# Minibinder substitutions against a bacterial VWFA domain-containing protein

The target is a bacterial VWFA domain-containing protein.

Target sequence: MAEAKTNGQTELIFLMDVSEPMADFASDIIAGFNGMIARLREEETDILVTTWQFADFCLYVDERVPITADSVRMEQDFFERLRIMREQVARQAAPAPITLEDGKPGRRVLINAIGGVVCRARYVYKHYPENPARTMFVIITGGTDNASLYYWTPDRLRDLVERQEKEAGWTFILLGANIDAAQVARDLGLPAENAAQFACDAVGVRENFASLSRMTCAFAHTGIVGAGWKTKIGEHLAKTQSGRS

Starting minibinder: MTKKDIELQDQMFELMDLVKKNKLPFGHVVIPSPKPGGAGIFILLIMSKKGEILEVIFSDDNDVDFDEVMKEALA

Computed backbone of the complex, before any changes:
């Protein structure tokens, strides 16, 4: 029987917070993400893009799509379509209705989303005939987890993340607003140097993608996360905390 | 997760592969298990290209017929 094999490709997995507060920055998120993709395409790097999004539920977007494909983009009406989808989910409850608890803005199933995406990717590695040689999993969140179900306990999730780092060689990156990045990195089992707090404003959101663009391009070529990847993210955050912007 | 929970999750991932192969939009949601300490329930939402929800599949359904699900979703 054929075993799965690796190739020279790099997979970038994006898990992006699209909870309701992020709608205030929709244009910055869309422009930032699409600009990052366009810049990576110019490098002609052998990259596969996997994109998931999360809020009060986790949404599939793309899986292992070549970065050169036109479909790797975020559409300008994405946040409006997301709002419509949430309303339809609420109406289409099955015999055991899906109750999205109170509809609070900013619900984030961060822990469940990470767990689910990693489990899906592990299933894909096991059952697909070819797999990328390198994987980077990028998490962008507007805040802490506030809605996840307990079936992914923090300890179980950390064990899963550490296993992927050690056994599959994955690199995890965390960008979070309104978080203690070092503490969240410890809780998730990823290196503190791979986590950054960002200011959740138009400039900070765009800088996330500009910094990710430079870092993911270098990672696709070298397999290394550059030591200065988050410097500009931190500089903007410091300006906003000092009252300068 | 139990062995049964893992099997149900794998079935949902297999169905995701069929939905993906047929180029239909989809999403999933995890809701709390009603059983203490149980795994969450995965709910697969299969959608039309216009965003209508065509099928809602629960991970704890015992009798999911993949061919019938896809036939109804593509009708």
């Amino acid at each position: 029987m054929a075993e799965a094999k690796t190739n020279g490709q790099t997979e970038l997995i994006f898990l992006m917070d699209v909870s309701e507060p992020m709608a205030d920055f929709a244009s910055d998120i869309i422009a930032g993400f699409n600009g990052m993709i366009a810049r990576l395409r110019e490098e002609e790097t052998d990259i596969l893009v996997t994109t998931w999004q999360f809020a009060d539920f986790c949404l599939y977007v793309d899986e292992r799509v070549p970065i050169t494909a036109d479909s790797v983009r975020m559409e300008q009406d994405f946040f409006e379509r997301l709002r419509i989808m949430r309303e339809q989910v609420a109406r289409q409850a099955a015999p055991a209705p899906i109750t999205l608890e109170d509809g609070k803005p900013g619900r984030r199933v961060l822990i469940n989303a990470i767990g689910g995406v990693v489990c899906r990717a592990r299933y894909v590695y096991k059952h697909y005939p070819e797999n990328p040689a390198r994987t980077m999993f990028v998490i962008i969140t507007g805040g802490t987890d506030n809605a996840s179900l307990y079936y992914w306990t923090p300890d179980r999730l950390r064990d899963l993340v550490e296993r992927q780092e050690k056994e599959a060689g994955w690199t995890f990156i965390l960008l979070g607003a309104n978080i203690d990045a070092a503490q969240v990195a410890r809780d998730l089992g990823l290196p503190a140097e791979n986590a950054a707090q960002f200011a959740c404003d138009a400039v900070g959101v765009r800088e996330n993608f500009a910094s990710l663009s430079r870092m993911t391009c270098a990672f696709a070529h070298t397999g290394i996360v550059g030591a200065g990847w988050k410097t500009k993210i931190g500089e903007h955050l410091a300006k906003t905390q000092s009252g300068r912007s | 997760m139990t062995k049964k929970d893992i099997e149900l999750q794998d079935q949902m991932f297999e169905l995701m592969d069929l939905v993906k192969k047929n180029k239909l939009p989809f999403g999933h949601v995890v809701i709390p298990s009603p059983k203490p300490g149980g795994a969450g329930i995965f709910i697969l939402l299969i959608m039309s290209k216009k965003g209508e929800i065509l099928e809602v599949i629960f991970s704890d359904d015992n009798d999911v017929d993949f061919d019938e699900v896809m036939k109804e979703a593509l009708a």

The structures and binding effects described here may be plausible, but all are computed rather than measured.

## Phe26→Asp + Gly40→Met

This mutant ranks far worse than the starting design. Originally, Phe26 in the binder's first strand lies against target Tyr60, and loop residue Gly40 grazes target Tyr151. With a carboxylate replacing the ring and added bulk in the loop, the binder cannot be placed reliably. Either substitution could be responsible.

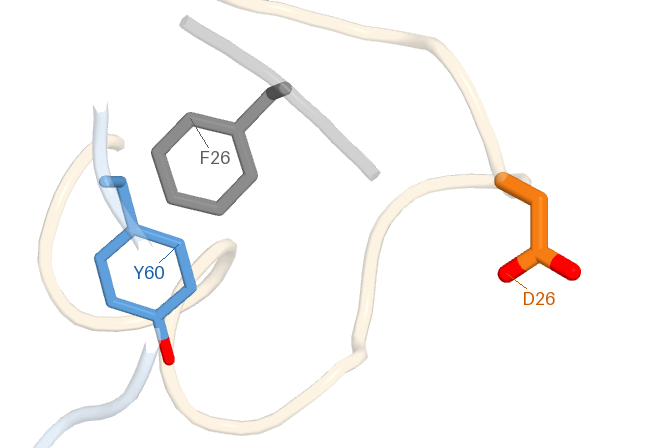
Phe26→Asp near Tyr60, overlaid on the earlier pose, with the old side chain gray, the new one orange and the target residue blue. Only one of the repeated predictions is pictured each time, with dashes for its possible hydrogen bonds; the text counts only contacts that most of the models share.

## Asp10→Ile

The predicted effect is strongly negative. Asp10, in the binder's first helix, rests against target Tyr123. Isoleucine might seem a good partner for that ring, yet the mutant has no dependable docking position, and the original contact does not explain why.

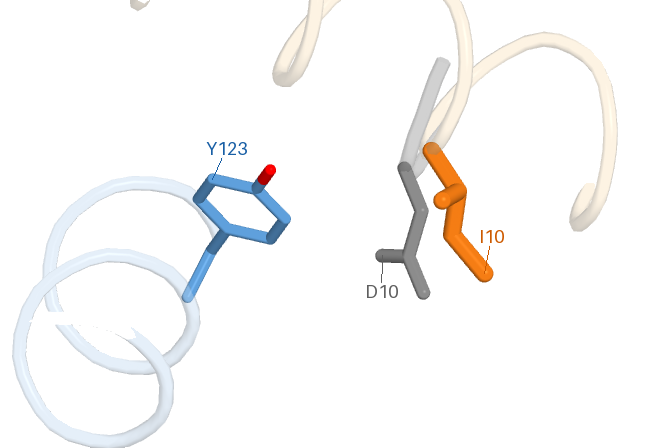
Asp10→Ile beside target Tyr123.

## Val29→Glu

This mutant ranks better and becomes the current lead. Val29, in the first strand, touches target Phe57, whereas glutamate reaches target Ile98 and Val109. Binder Leu45 moves from target Val89 to Phe57, and binder Pro25 and His28 pick up target Met85 and Gly116, respectively. No salt bridge appears, so the gain may come from the longer side chain and the rearranged packing.

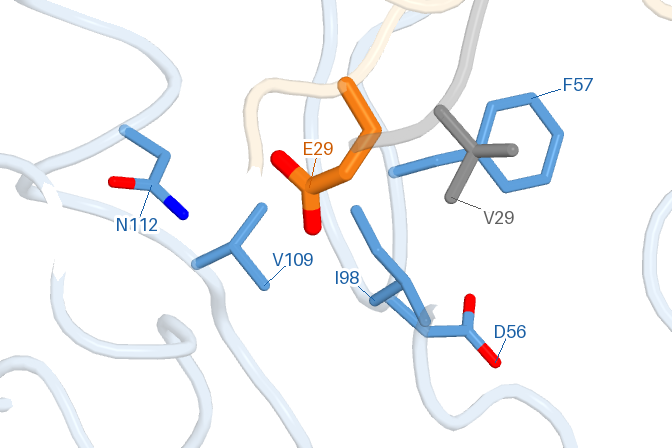
Val29→Glu among target Asp56, Phe57, Ile98, Val109 and Asn112.

## Phe26→Ile

The modelled interaction gets much weaker. In the current lead, Phe26 contacts target Trp52 and Tyr60 and forms a backbone hydrogen bond with Tyr60, as paired strands do. Isoleucine only brushes target Leu59 and Tyr60, the hydrogen bond goes, and the binder slips. Hydrophobicity alone seems insufficient here; a flat ring probably fits the target's aromatics better.

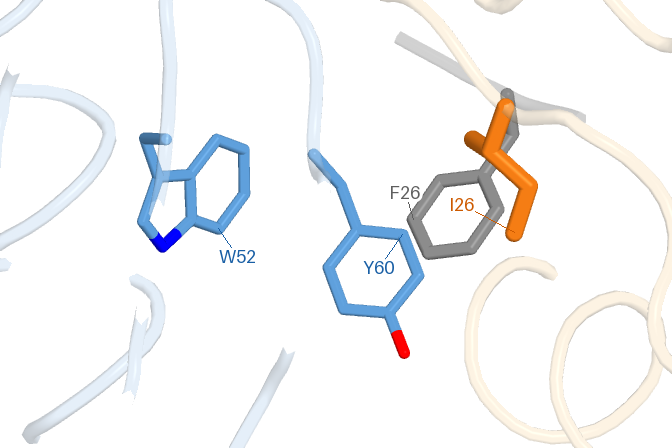
Phe26→Ile with target Trp52 and Tyr60.

## Phe13→Arg

Arginine here is expected to hurt. Phe13, in the binder's first helix, lies against Cys119, Arg120 and Tyr123 on a target helix, with a backbone hydrogen bond to Arg120. Arg13 finds no lasting partner, and the binder docks differently. Losing the ring and bringing a positive charge toward Arg120 may both contribute.

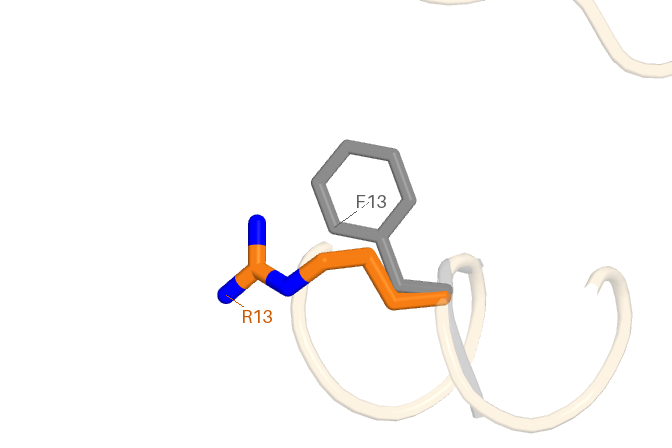
Phe13→Arg, with the old binder overlaid on the new pose and no target residue near enough to draw.

## Phe13→Trp

This mutant ranks far below the current lead. Tryptophan keeps phenylalanine's contacts with target Cys119, Arg120 and Tyr123, including the hydrogen bond, and binder Met16 gains target Tyr60. The contacts do not account for the drop, though the larger ring may fit less comfortably.

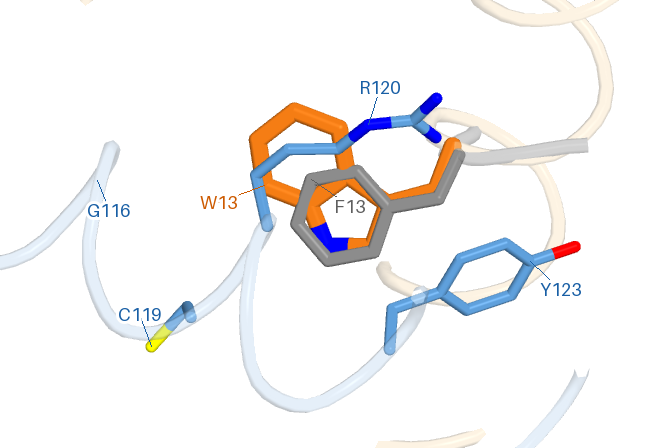
Phe13→Trp against target Gly116, Cys119, Arg120 and Tyr123.

## Phe26→Glu + Gly27→Trp

The pair is computed to be highly unfavorable. In the current lead, Phe26 engages target Trp52 and Tyr60, while Gly27 skims the target from Phe57 to Tyr60. Neither replacement holds a contact, and the binder adopts another pose. The lost ring, crowding at position 27, or both could disrupt the strand pairing.

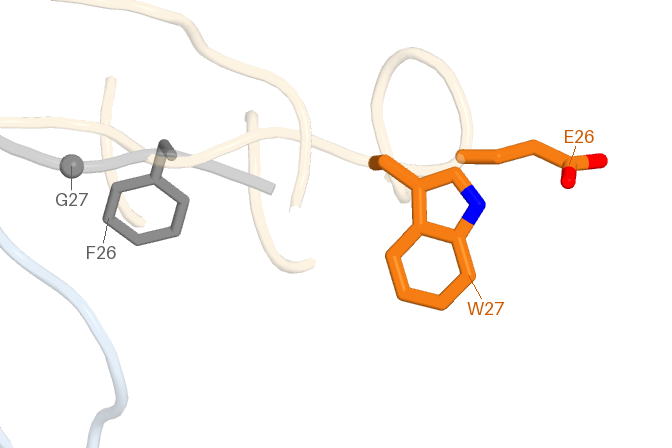
Phe26→Glu + Gly27→Trp, with the old binder overlaid on the new pose and no target residue within drawing range.

## Glu29→Tyr

Tyrosine is expected to hurt badly. Where binder Glu29 lies against target Ile98 and Val109, the mutant yields no trustworthy arrangement of the complex. Since valine and glutamate both allow docking, the site may lack room for a rigid ring.

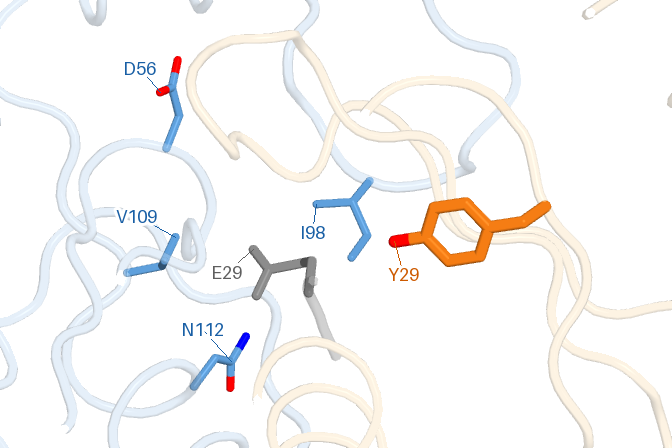
Glu29→Tyr overlaid on the earlier pose, near target Asp56, Ile98, Val109 and Asn112.

## Phe26→Leu + Phe42→Leu

Together these make the modelled interaction far weaker. Leu26 loses target Trp52 and the backbone bond to Tyr60, which it now only grazes. In the binder's second strand, Leu42 gives up phenylalanine's faint contact with target Gly116, and the binder shifts. This resembles Phe26→Ile, although position 42 may share the blame.

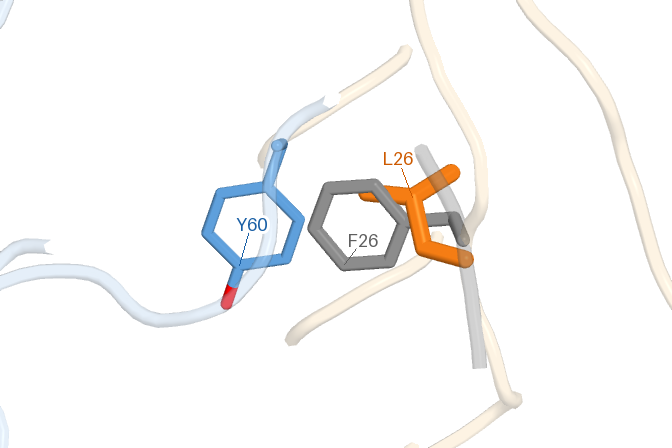
Phe26→Leu near target Tyr60, with the old binder overlaid on the new pose.

## His28→Phe + Gly40→Ala

The predicted effect is strongly positive, and both substitutions enter the current lead. Phe28, in the first strand, keeps histidine's contacts with target Trp52, Cys58 and Gly116 and its backbone bond to Cys58, and adds Val117. Ala40 settles against target Tyr151, which glycine scarcely reached. Binder Val30 gains target Asn112, while binder Phe26 loses Trp52. A less polar ring plausibly suits this hydrophobic patch, and a methyl group may fill a gap beside Tyr151, but their contributions cannot be separated.

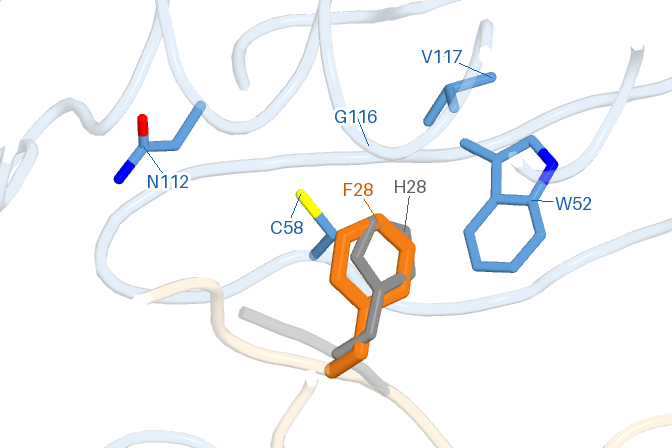
His28→Phe among target Trp52, Cys58, Asn112, Gly116 and Val117.

## Phe28→Leu

This mutant ranks worse than the current lead. Leucine preserves the backbone bond to target Cys58 and the contact with Gly116, but loses the packing against Trp52, Cys58 and Val117. Both histidine and phenylalanine reach Trp52, suggesting that a ring spans this patch better.

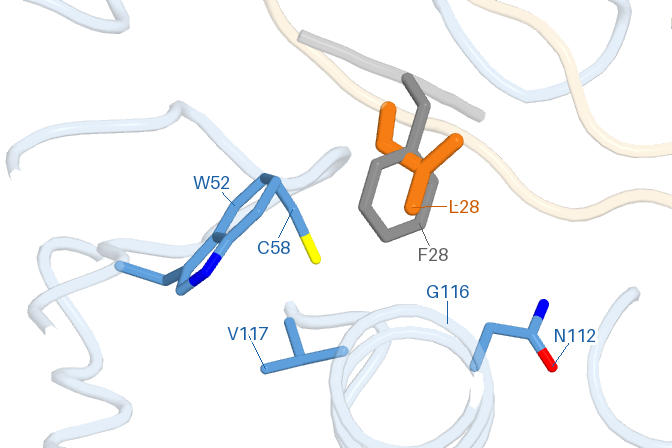
Phe28→Leu among target Trp52, Cys58, Asn112, Gly116 and Val117.

## Phe13→Asn

Asparagine is computed to be very unfavorable. It still touches target Arg120 and Tyr123 and adds a hydrogen bond to Arg120, but loses phenylalanine's contact with Cys119. Nearby, binder Asp10 loses Tyr123. The new bond apparently cannot replace the ring; with arginine and tryptophan also ranking lower, the site seems particular about both size and chemistry.

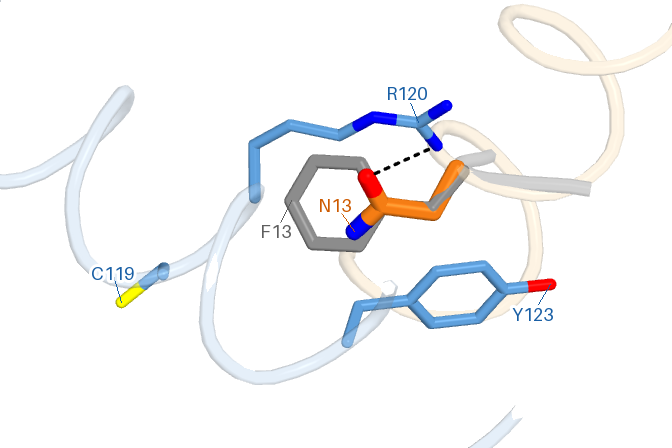
Phe13→Asn beside target Cys119, Arg120 and Tyr123.

## Phe26→Val + Pro32→Met

The modelled interaction weakens sharply. Val26 still touches target Tyr60 but lacks phenylalanine's backbone bond to it. In the loop after the strand, Met32 keeps proline's contacts with target Leu149 and Tyr151 but loses Tyr150. Binder Phe28 also loses its packing against target Cys58 and Val117. The strand seems less well seated, though neither substitution is isolated.

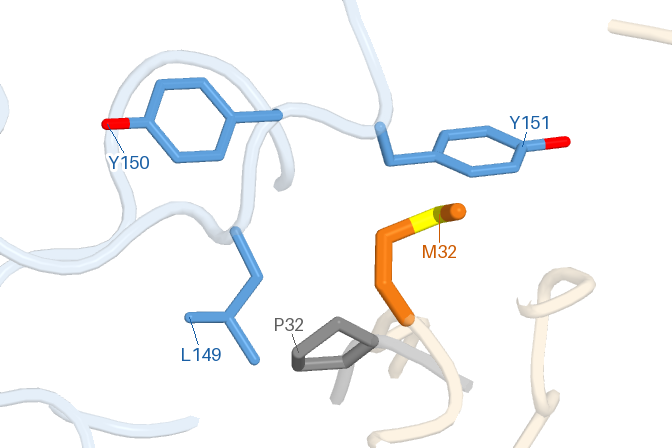
Pro32→Met near target Leu149, Tyr150 and Tyr151, with the old binder overlaid on the new pose.

## Met47→Lys

Lysine is expected to help, and this mutant becomes the current lead. Met47, in the second strand, rests on target Met85, while lysine only skirts Met85 and Gln88. Farther away, binder Met1 gains target Tyr151 and Trp152, and binder Asp5 hydrogen-bonds to Tyr151, although contacts with target Gly116, Val117 and Tyr128 lapse. The local contacts do not explain the gain, which may reflect a small resettling of the binder.

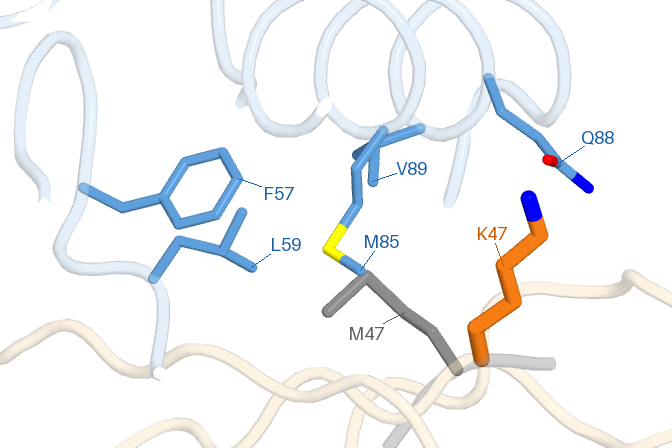
Met47→Lys near target Phe57, Leu59, Met85, Gln88 and Val89.

## Ile43→Tyr

The ranking is essentially unchanged, so the current lead keeps isoleucine. Ile43, in the second strand, lightly touches Pro97 and Ile98 in a target loop. Tyrosine lies more fully against Pro97, but that extra contact brings no clear predicted benefit.

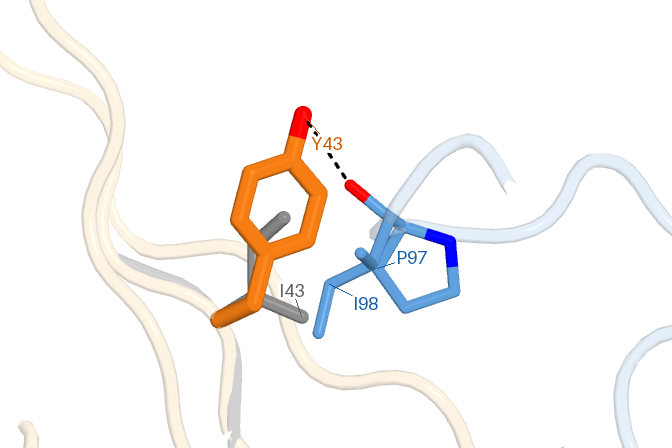
Ile43→Tyr beside target Pro97 and Ile98.

## The resulting design and the target's preferences

The best design carries His28→Phe + Val29→Glu + Gly40→Ala + Met47→Lys. It ranks far better than the start, and its interface is predicted with confidence.

Final minibinder: MTKKDIELQDQMFELMDLVKKNKLPFGFEVIPSPKPGGAAIFILLIKSKKGEILEVIFSDDNDVDFDEVMKEALA

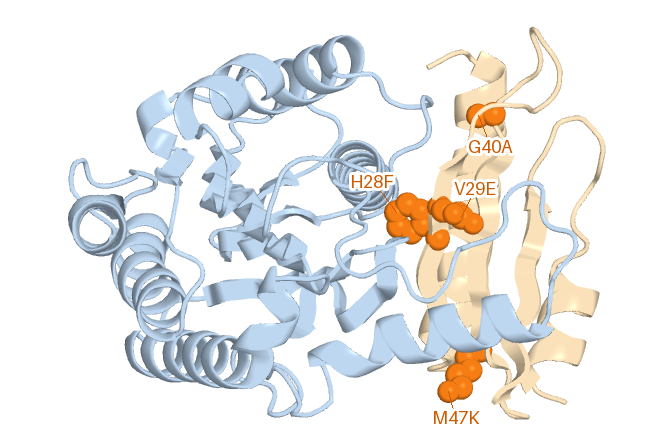
The final complex, with the target pale blue, the binder pale orange and the substituted side chains as orange spheres.

The predictions favor a binder strand paired through its backbone with target Cys58 and Tyr60, presenting phenylalanines at 26 and 28 to the surface around target Trp52. They also favor Phe13 against target Cys119, Arg120 and Tyr123, with Asp10 retained alongside. Binder Asp17 and Lys20 form modelled salt bridges with target Arg120 and Glu63, respectively, though neither is varied here.

Binder Met1, Asp5, Val30, Pro32 and Ala40 cover the target loop from Leu149 to Trp152; alanine at 40 is supported only in combination with Phe28. Glutamate at 29 and lysine at 47 are favored despite having no firm contact in the final model, and position 43 accepts isoleucine or tyrosine.

The predictions argue against trading the rings at 26 and 28 for aliphatic side chains, making position 13 larger, polar or positively charged, and placing isoleucine at 10 or tyrosine at 29.